Target, a DUF7667 family protein from Paenibacillus: MAIMIHPVQRRLAELTIKMLQGGLNLFEASEMMHCLRANADLVQKIDGYKEAAYAAQCNEQMDLVMHFSQKLDEMEAKCT

Starting binder, an 85-residue minibinder: SHHYYSPYTDPEDLLDFLEFIDPNIFGRYPDGEVDPKEAADFLIDLFRRSGRPDLAKEVKRLLARGLSAKQIHDVMRRLVRKEAQ

In silico complex, binder last:
């Protein structure tokens, strides 16, 4: 079983390690800030899709369940 | 091996980051205070890790022509914006 990591998280880890080893230049620091925002958006999207899929399932709206499940699958496909 | 860690392989995501740079660097620092070599080195690495060595080559050409950091950034942002449309 392989643990899946999103590319935003991989880059954020790389920048964090570089920051701790000797610091970041202006552009690397800007990328880190952007990655922090992207990670927050990613978490909110995943939680939102899960909640919407659950609500759709409770209302027997199976087309919506499939729609939000596909969104989650698309996000997972980006992870390695 | 060298893993290309980039959240920006989609042109829309790459554009979003390039537009993020404007207020966070060029909105804070006069262009003459931003080192063109530092900007170019970053953009070259960014484009290479994002699967765009063609764009990295263009950054090298612009730096060699003596363009400023903001000029290089503006050119590359416009090229990526055209692809995202």
């Amino acid at each position: 079983m392989a643990i899946m990591i999103h590319p935003v998280q991989r880059r954020l880890a790389e920048l964090t390690i570089k920051m701790l080893q000797g610091g970041l230049n202006l552009f690397e620091a800007s990328e880190m800030m952007h990655c922090l925002r992207a990670n927050a958006d990613l978490v909110q999207k995943i939680d939102g899709y899960k909640e919407a899929a659950y609500a759709a399932q409770c209302n027997e709206q199976m087309d919506l369940v499939m729609h939000f499940s596909q969104k989650l699958d698309e996000m997972e496909a980006k992870c390695t | 091996s060298h893993h290309y860690y980039s959240p920006y392989t989609d042109p829309e995501d790459l554009l979003d980051f390039l537009e993020f740079i404007d207020p966070n660097i060029f909105g804070r620092y006069p262009d003459g205070e931003v080192d063109p070599k530092e900007a170019a080195d970053f953009l070259i690495d960014l484009f290479r890790r994002s699967g765009r060595p063609d764009l990295a080559k263009e950054v090298k050409r612009l730096l060699a022509r003596g363009l400023s950091a903001k000029q290089i950034h503006d050119v590359m942002r416009r090229l990526v914006r055209k692809e995202a449309q």

The site is mostly helical. Binder helices 1 and 2 and nearby loop residues surround target F27, while helix 1 also lies along target L26, S30, E31, M33, H34 and R37. The binder's N-terminal loop reaches target P7, V8, R10 and R11.

All structures, and all verdicts on whether binding rises, falls or holds, come from computation rather than measurement. Each design is made from and compared with the reference, the best design so far. Mutations are always in the binder.

## Design 1: T9I and F17L

T9I with F17L underperforms the starting binder by a wide margin in silico. Binder T9 is a loop residue with no steady target contact, while F17, in helix 1, rests against target E31 and H34. The mutant cannot be placed reliably on the target, and this design alone cannot say which mutation is responsible.

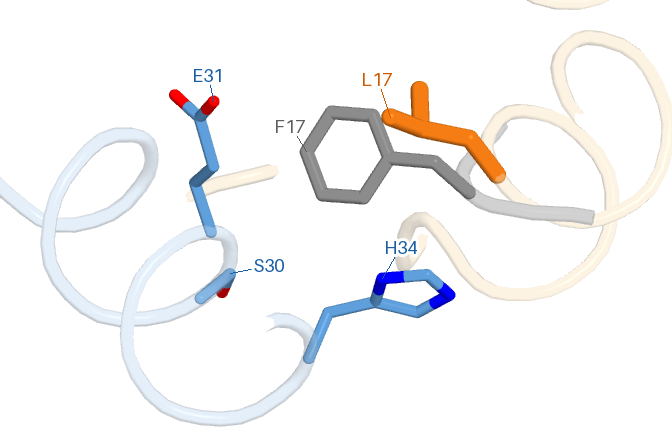
F17L overlaid on the earlier pose near target S30, E31 and H34, with the old side chain gray, the new one orange and target residues blue. Throughout, dashed lines are the polar contacts of just the one model drawn; only those that persist from model to model count as bonds in the text.

## Design 2: F42A

F42A heavily underperforms in silico. From helix 2, the binder's phenyl ring lies against target F27, E28 and E31. Alanine leaves only a methyl group to cover that surface, which may explain why no dependable complex is predicted.

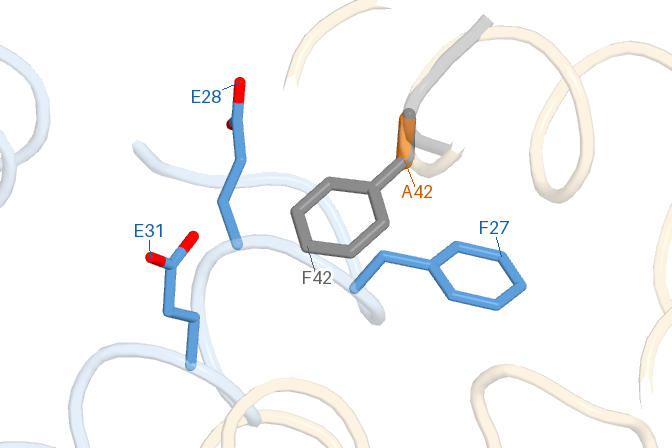
F42A overlaid on the earlier pose, with target F27, E28 and E31.

## Design 3: F17L and K60E

Together, F17L and K60E outperform the reference in silico. Leucine keeps the contacts with target E31 and H34 using a smaller hydrophobic side chain, and binder Y8 gains a hydrogen bond to target E31. K60E reverses a charge in helix 3, with no steady target contact before or after.

Neither mutation can take the credit alone. Leucine is evidently acceptable here, though, which casts suspicion on T9I in design 1. Both mutations are carried forward as the new reference.

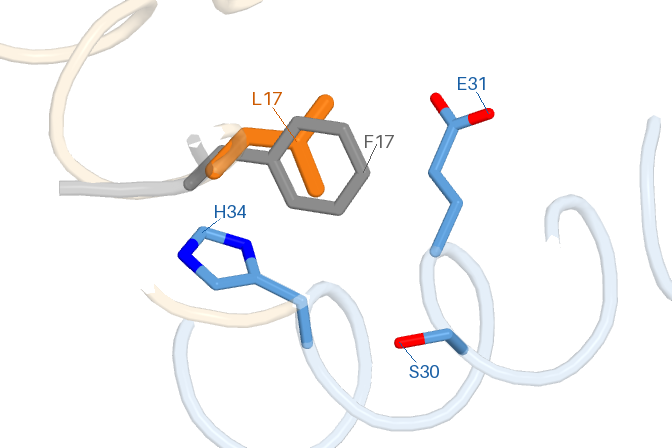
F17L beside target S30, E31 and H34.

## Design 4: F20N

F20N underperforms in silico. The binder's ring in helix 1 spans target S30, M33, H34 and R37, whereas the small, polar asparagine only grazes target H34 and R37. Binder D16 also loses its hydrogen bond to target H34. A new backbone hydrogen bond from binder D22 to target S30 apparently cannot make up for the lost cover.

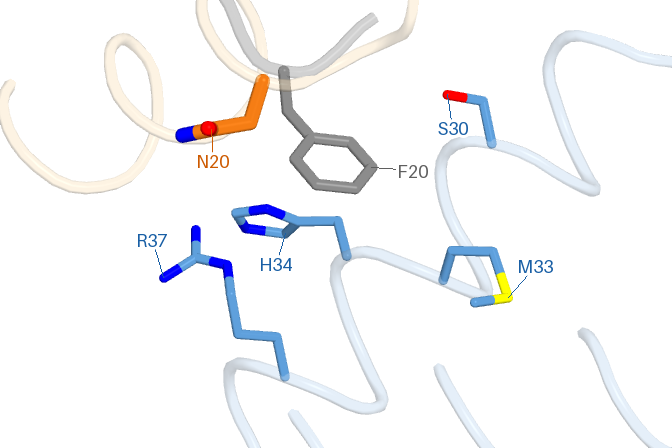
F20N with target S30, M33, H34 and R37.

## Design 5: V34E and E38F

Combining V34E and E38F gives a design that underperforms badly in silico. Binder V34, in a loop, and E38, in helix 2, both touch target F27 in the reference, but the mutant has no trustworthy placement. A charge in place of valine could be costly beside that ring, as could a bulky new neighbor.

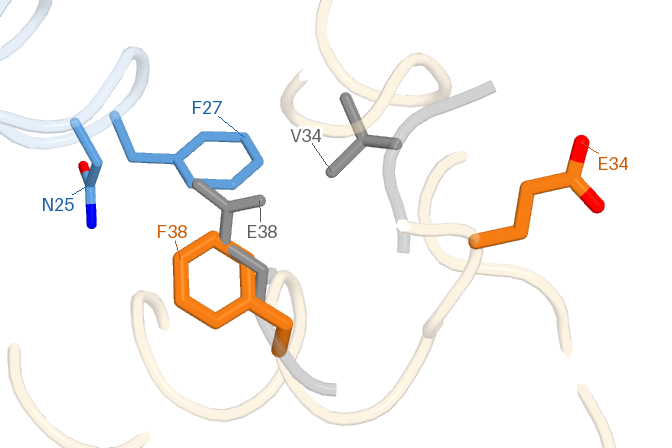
V34E and E38F near target N25 and F27.

## Design 6: Y5I and E38Q

In silico, Y5I with E38Q underperforms by a long way. Binder Y5 lies against target R10 and T80, and E38 against target F27. Isoleucine gives up a flat ring suited to lying along arginine, and glutamine removes a negative charge. The predicted complex is too uncertain to show which matters.

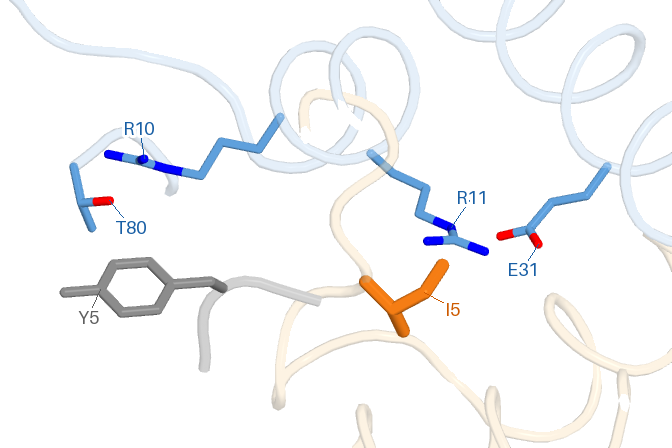
Y5I overlaid on the earlier pose, with target R10, R11, E31 and T80.

## Design 7: L17N and R49V

The pair L17N and R49V severely underperforms in silico, and no reliable binding mode emerges. Asparagine puts a polar group where binder L17 meets target E31 and H34. In helix 2, valine removes binder R49's unfavorable closeness to the positive target R11, but also its salt bridge to target E31. Either the lost hydrophobic contact or the lost bridge could be to blame.

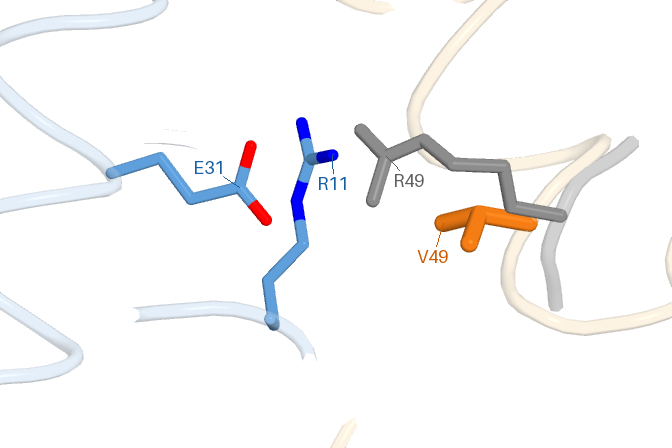
R49V overlaid on the earlier pose, with target R11 and E31.

## Design 8: S6L

S6L underperforms sharply in silico. Serine and leucine alike only brush target P7, so the direct contact explains little. Nearby, however, binder P7 loses target V8, and binder Y8 no longer rests against target E31. The larger side chain may disturb how the N-terminal loop presents its other residues.

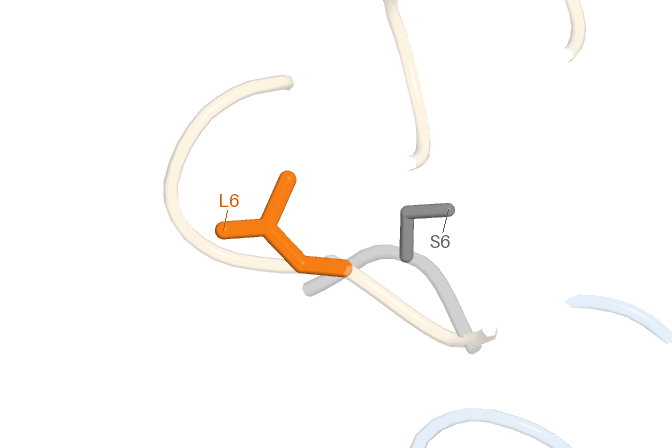
S6L, with no target residue close enough to be drawn.

## Design 9: F42Y

F42Y outperforms the reference in silico. Tyrosine retains the ring's contacts with target F27, E28 and E31 and adds a hydrogen bond to target E31. Alongside F42A, this suggests that the position needs a large ring and benefits from a donor at its tip, where the target offers a carboxylate. The mutation is carried forward into the reference.

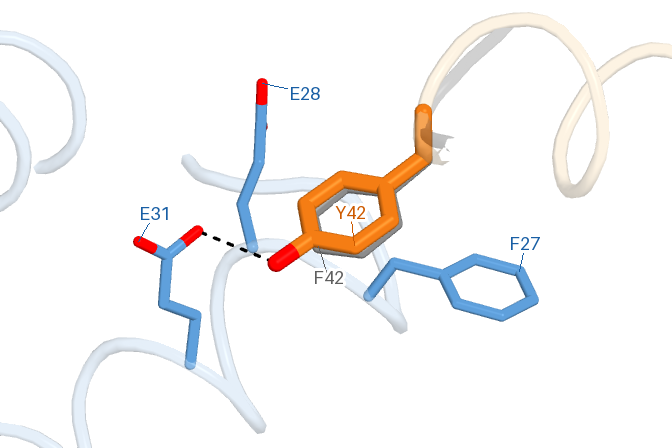
F42Y with target F27, E28 and E31.

## Design 10: Y5F and L17Y

With Y5F and L17Y, the binder greatly underperforms in silico. Lacking the hydroxyl, binder F5 has no steady contact where tyrosine met target R10 and T80. Binder Y17 still touches target E31 and H34, but binder I21 loses target F27 and binder I25 loses target S30. The loop may have loosened or helix 1 shifted; the two mutations are not separated.

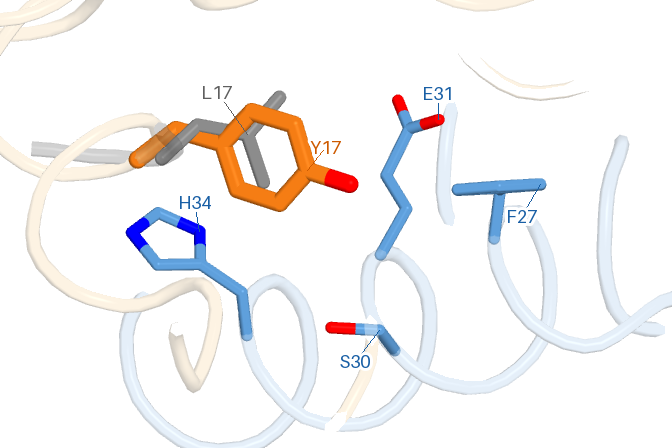
L17Y among target F27, S30, E31 and H34.

## Design 11: P7Y

P7Y underperforms the reference in silico. The binder's proline sits against target P7, V8 and R11. Tyrosine keeps target P7 and V8 but trades target R11 for H6, and binder Y5 loses target T80. Proline's compact, rigid ring probably holds the loop in a better-fitting shape.

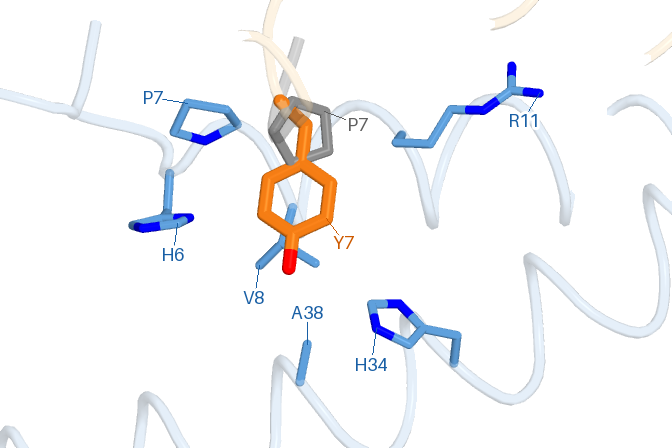
P7Y with target H6, P7, V8, R11, H34 and A38.

## Design 12: A39Q

The A39Q design underperforms in silico. Like alanine, glutamine touches target F27 from helix 2, but binder I21 and F26 both lose that ring. The longer side chain seems to crowd a pocket in which a small residue leaves room for its neighbors.

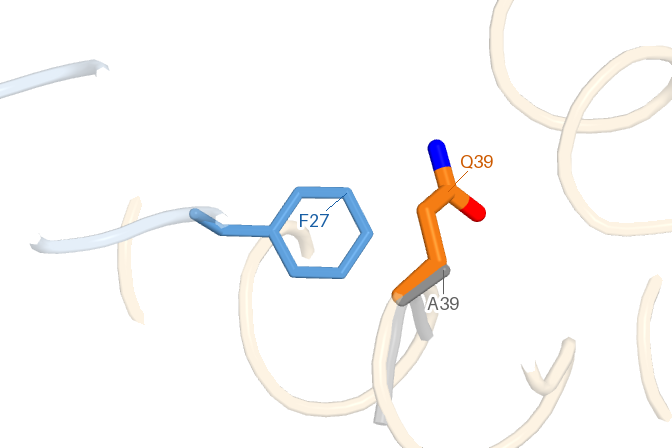
A39Q next to target F27.

## Design 13: Y8N

Y8N leaves the binder underperforming by a large margin in silico. The loop tyrosine both leans on target E31 and hydrogen-bonds to it, while asparagine makes no steady contact. The loop rearranges: binder P7 loses target P7 and V8, and binder H2 and H3 meet target K78. Asparagine can donate hydrogen bonds too, but probably lacks the reach to anchor the loop.

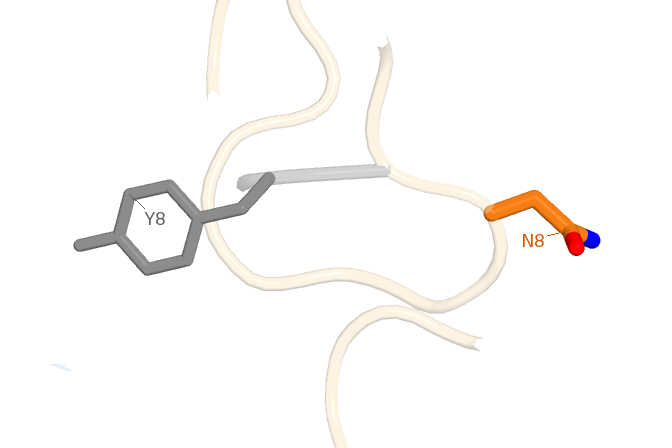
Y8N with the old binder overlaid on the new pose and no target residue close enough to be drawn.

## Design 14: E38K

On its own, E38K underperforms in silico. Binder E38 lies against target N25 and F27, whereas lysine makes only glancing contact with target F27. No salt bridge is involved, so the cost may reflect poorer fit at the pocket's edge or an indirect effect of reversing the charge.

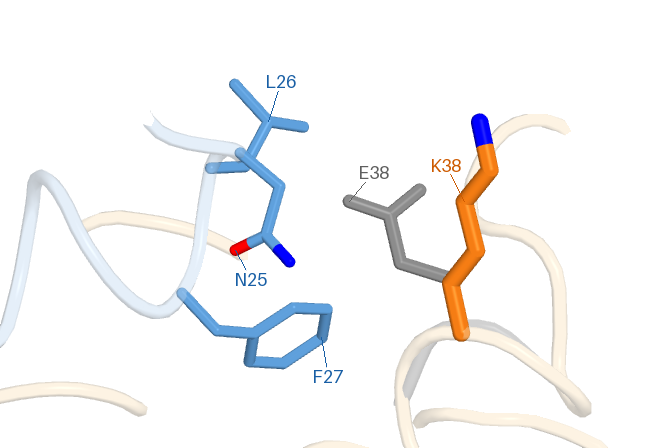
E38K near target N25, L26 and F27.

## Design 15: I25W

In silico, I25W underperforms. From helix 1, isoleucine fits against target L26, F27 and S30. Tryptophan keeps target L26 and reaches M33 but gives up the others, and binder I21 also loses target F27. The indole appears too bulky for the space that isoleucine fills.

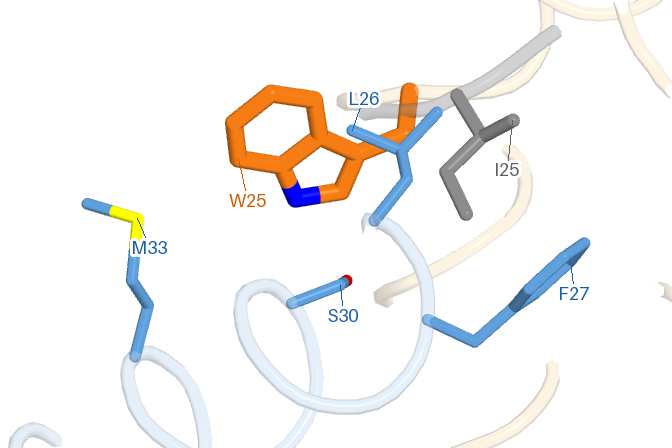
I25W with target L26, F27, S30 and M33.

## Design 16: D54H

D54H performs about as well as the reference in silico. Neither side chain at this helix 3 position makes steady target contact, which fits the neutral result, although contacts in the N-terminal loop shift a little. The mutation is not kept.

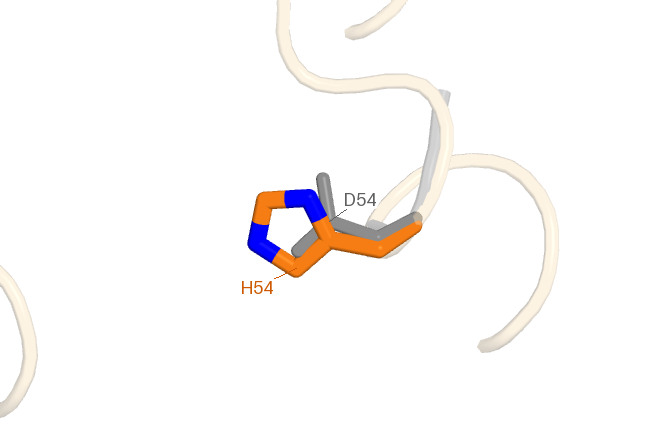
D54H, with no target residue close enough to be drawn.

## Design 17: H2N and D54H

H2N combined with D54H is roughly level with the reference in silico. Binder position 2, near the start of the loop, and position 54 both lack steady target contact before and after mutation. The reference stays as it is.

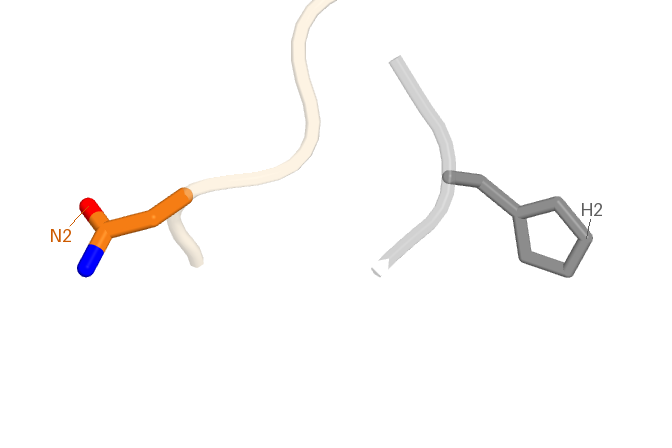
H2N with the old binder overlaid on the new pose and no target residue close enough to be drawn.

## Design 18: L17E and E38K

L17E with E38K strongly underperforms in silico. Binder E17 still touches target E31 and H34, but now sets a negative charge beside the target's glutamate, and binder K38 again only skims target F27. Binder D16 loses its hydrogen bond to target H34 and its salt bridge to target R37. E38K alone costs less, so L17E probably adds to the damage, plausibly through charge repulsion.

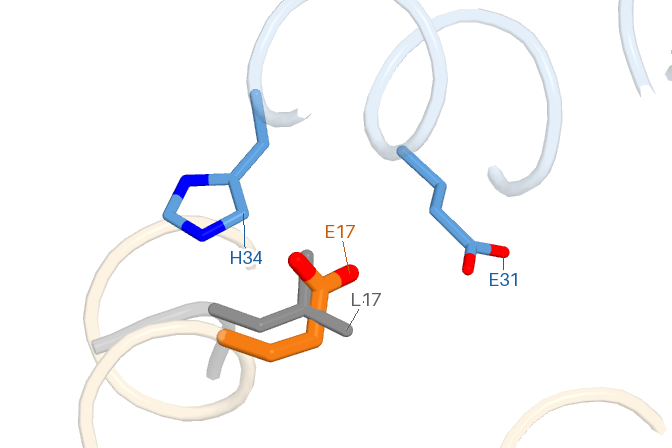
L17E beside target E31 and H34.

## Design 19: H2N

H2N alone roughly matches the reference in silico. Neither histidine nor asparagine engages the target steadily, in keeping with design 17. The mutation is not carried forward.

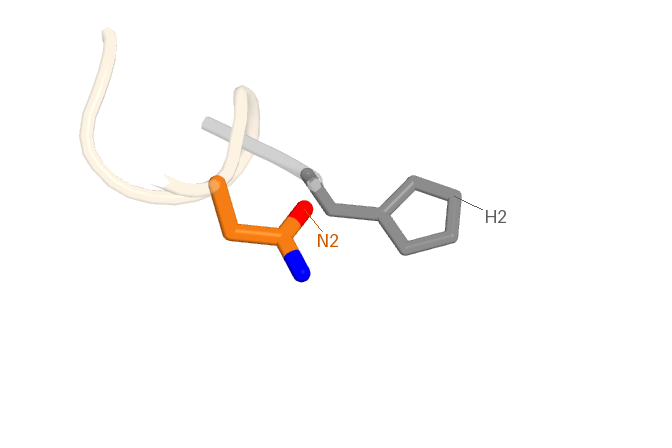
H2N, with no target residue close enough to be drawn.

## The overall best design

Design 9 is the best, carrying F17L, K60E and F42Y. It far outperforms the starting binder in silico, and its interface is predicted with confidence.

Final sequence: SHHYYSPYTDPEDLLDLLEFIDPNIFGRYPDGEVDPKEAADYLIDLFRRSGRPDLAKEVERLLARGLSAKQIHDVMRRLVRKEAQ

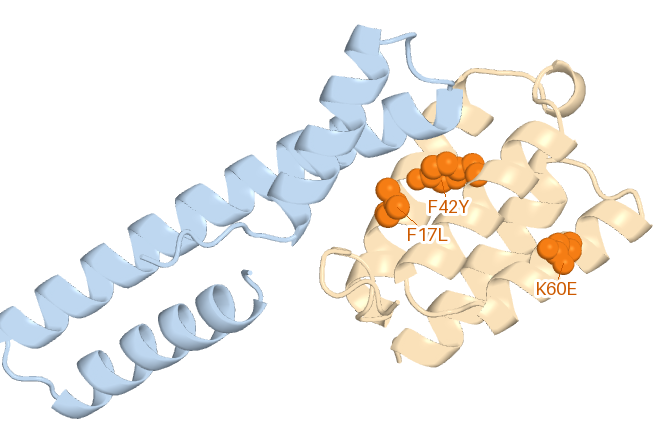
The whole final complex, with the target pale blue, the binder pale orange and side chains that differ from the start as orange spheres.

## What this target wants

The predictions favor a snug, mostly hydrophobic pocket around target F27, formed by binder I21, I25, F26, V34, E38, A39 and Y42. Within it they prefer a small residue at 39, a medium aliphatic one at 25 and glutamate over lysine at 38.

Target E31 is the polar center of the site. The predictions favor tyrosines at binder positions 8 and 42, each supplying ring contact and a hydrogen bond. The best design also keeps the salt bridge from binder R49 and a hydrophobic leucine at 17, though neither is tested alone. Further along the target helix, a large hydrophobic residue at binder position 20 covers target M33, H34 and R37, with binder D16 adding polar links to target H34 and R37.

In the binder's N-terminal loop, the models favor keeping S6 and P7. Y5 is also worth keeping, though it is only changed alongside other mutations. Binder positions 2 and 54 tolerate the substitutions tried. Predicted binding suffers when the rings at 8, 20 or 42 give way to small side chains or when bulk is added at 6, 7, 25 or 39, and a negative charge beside target E31 is probably best avoided too.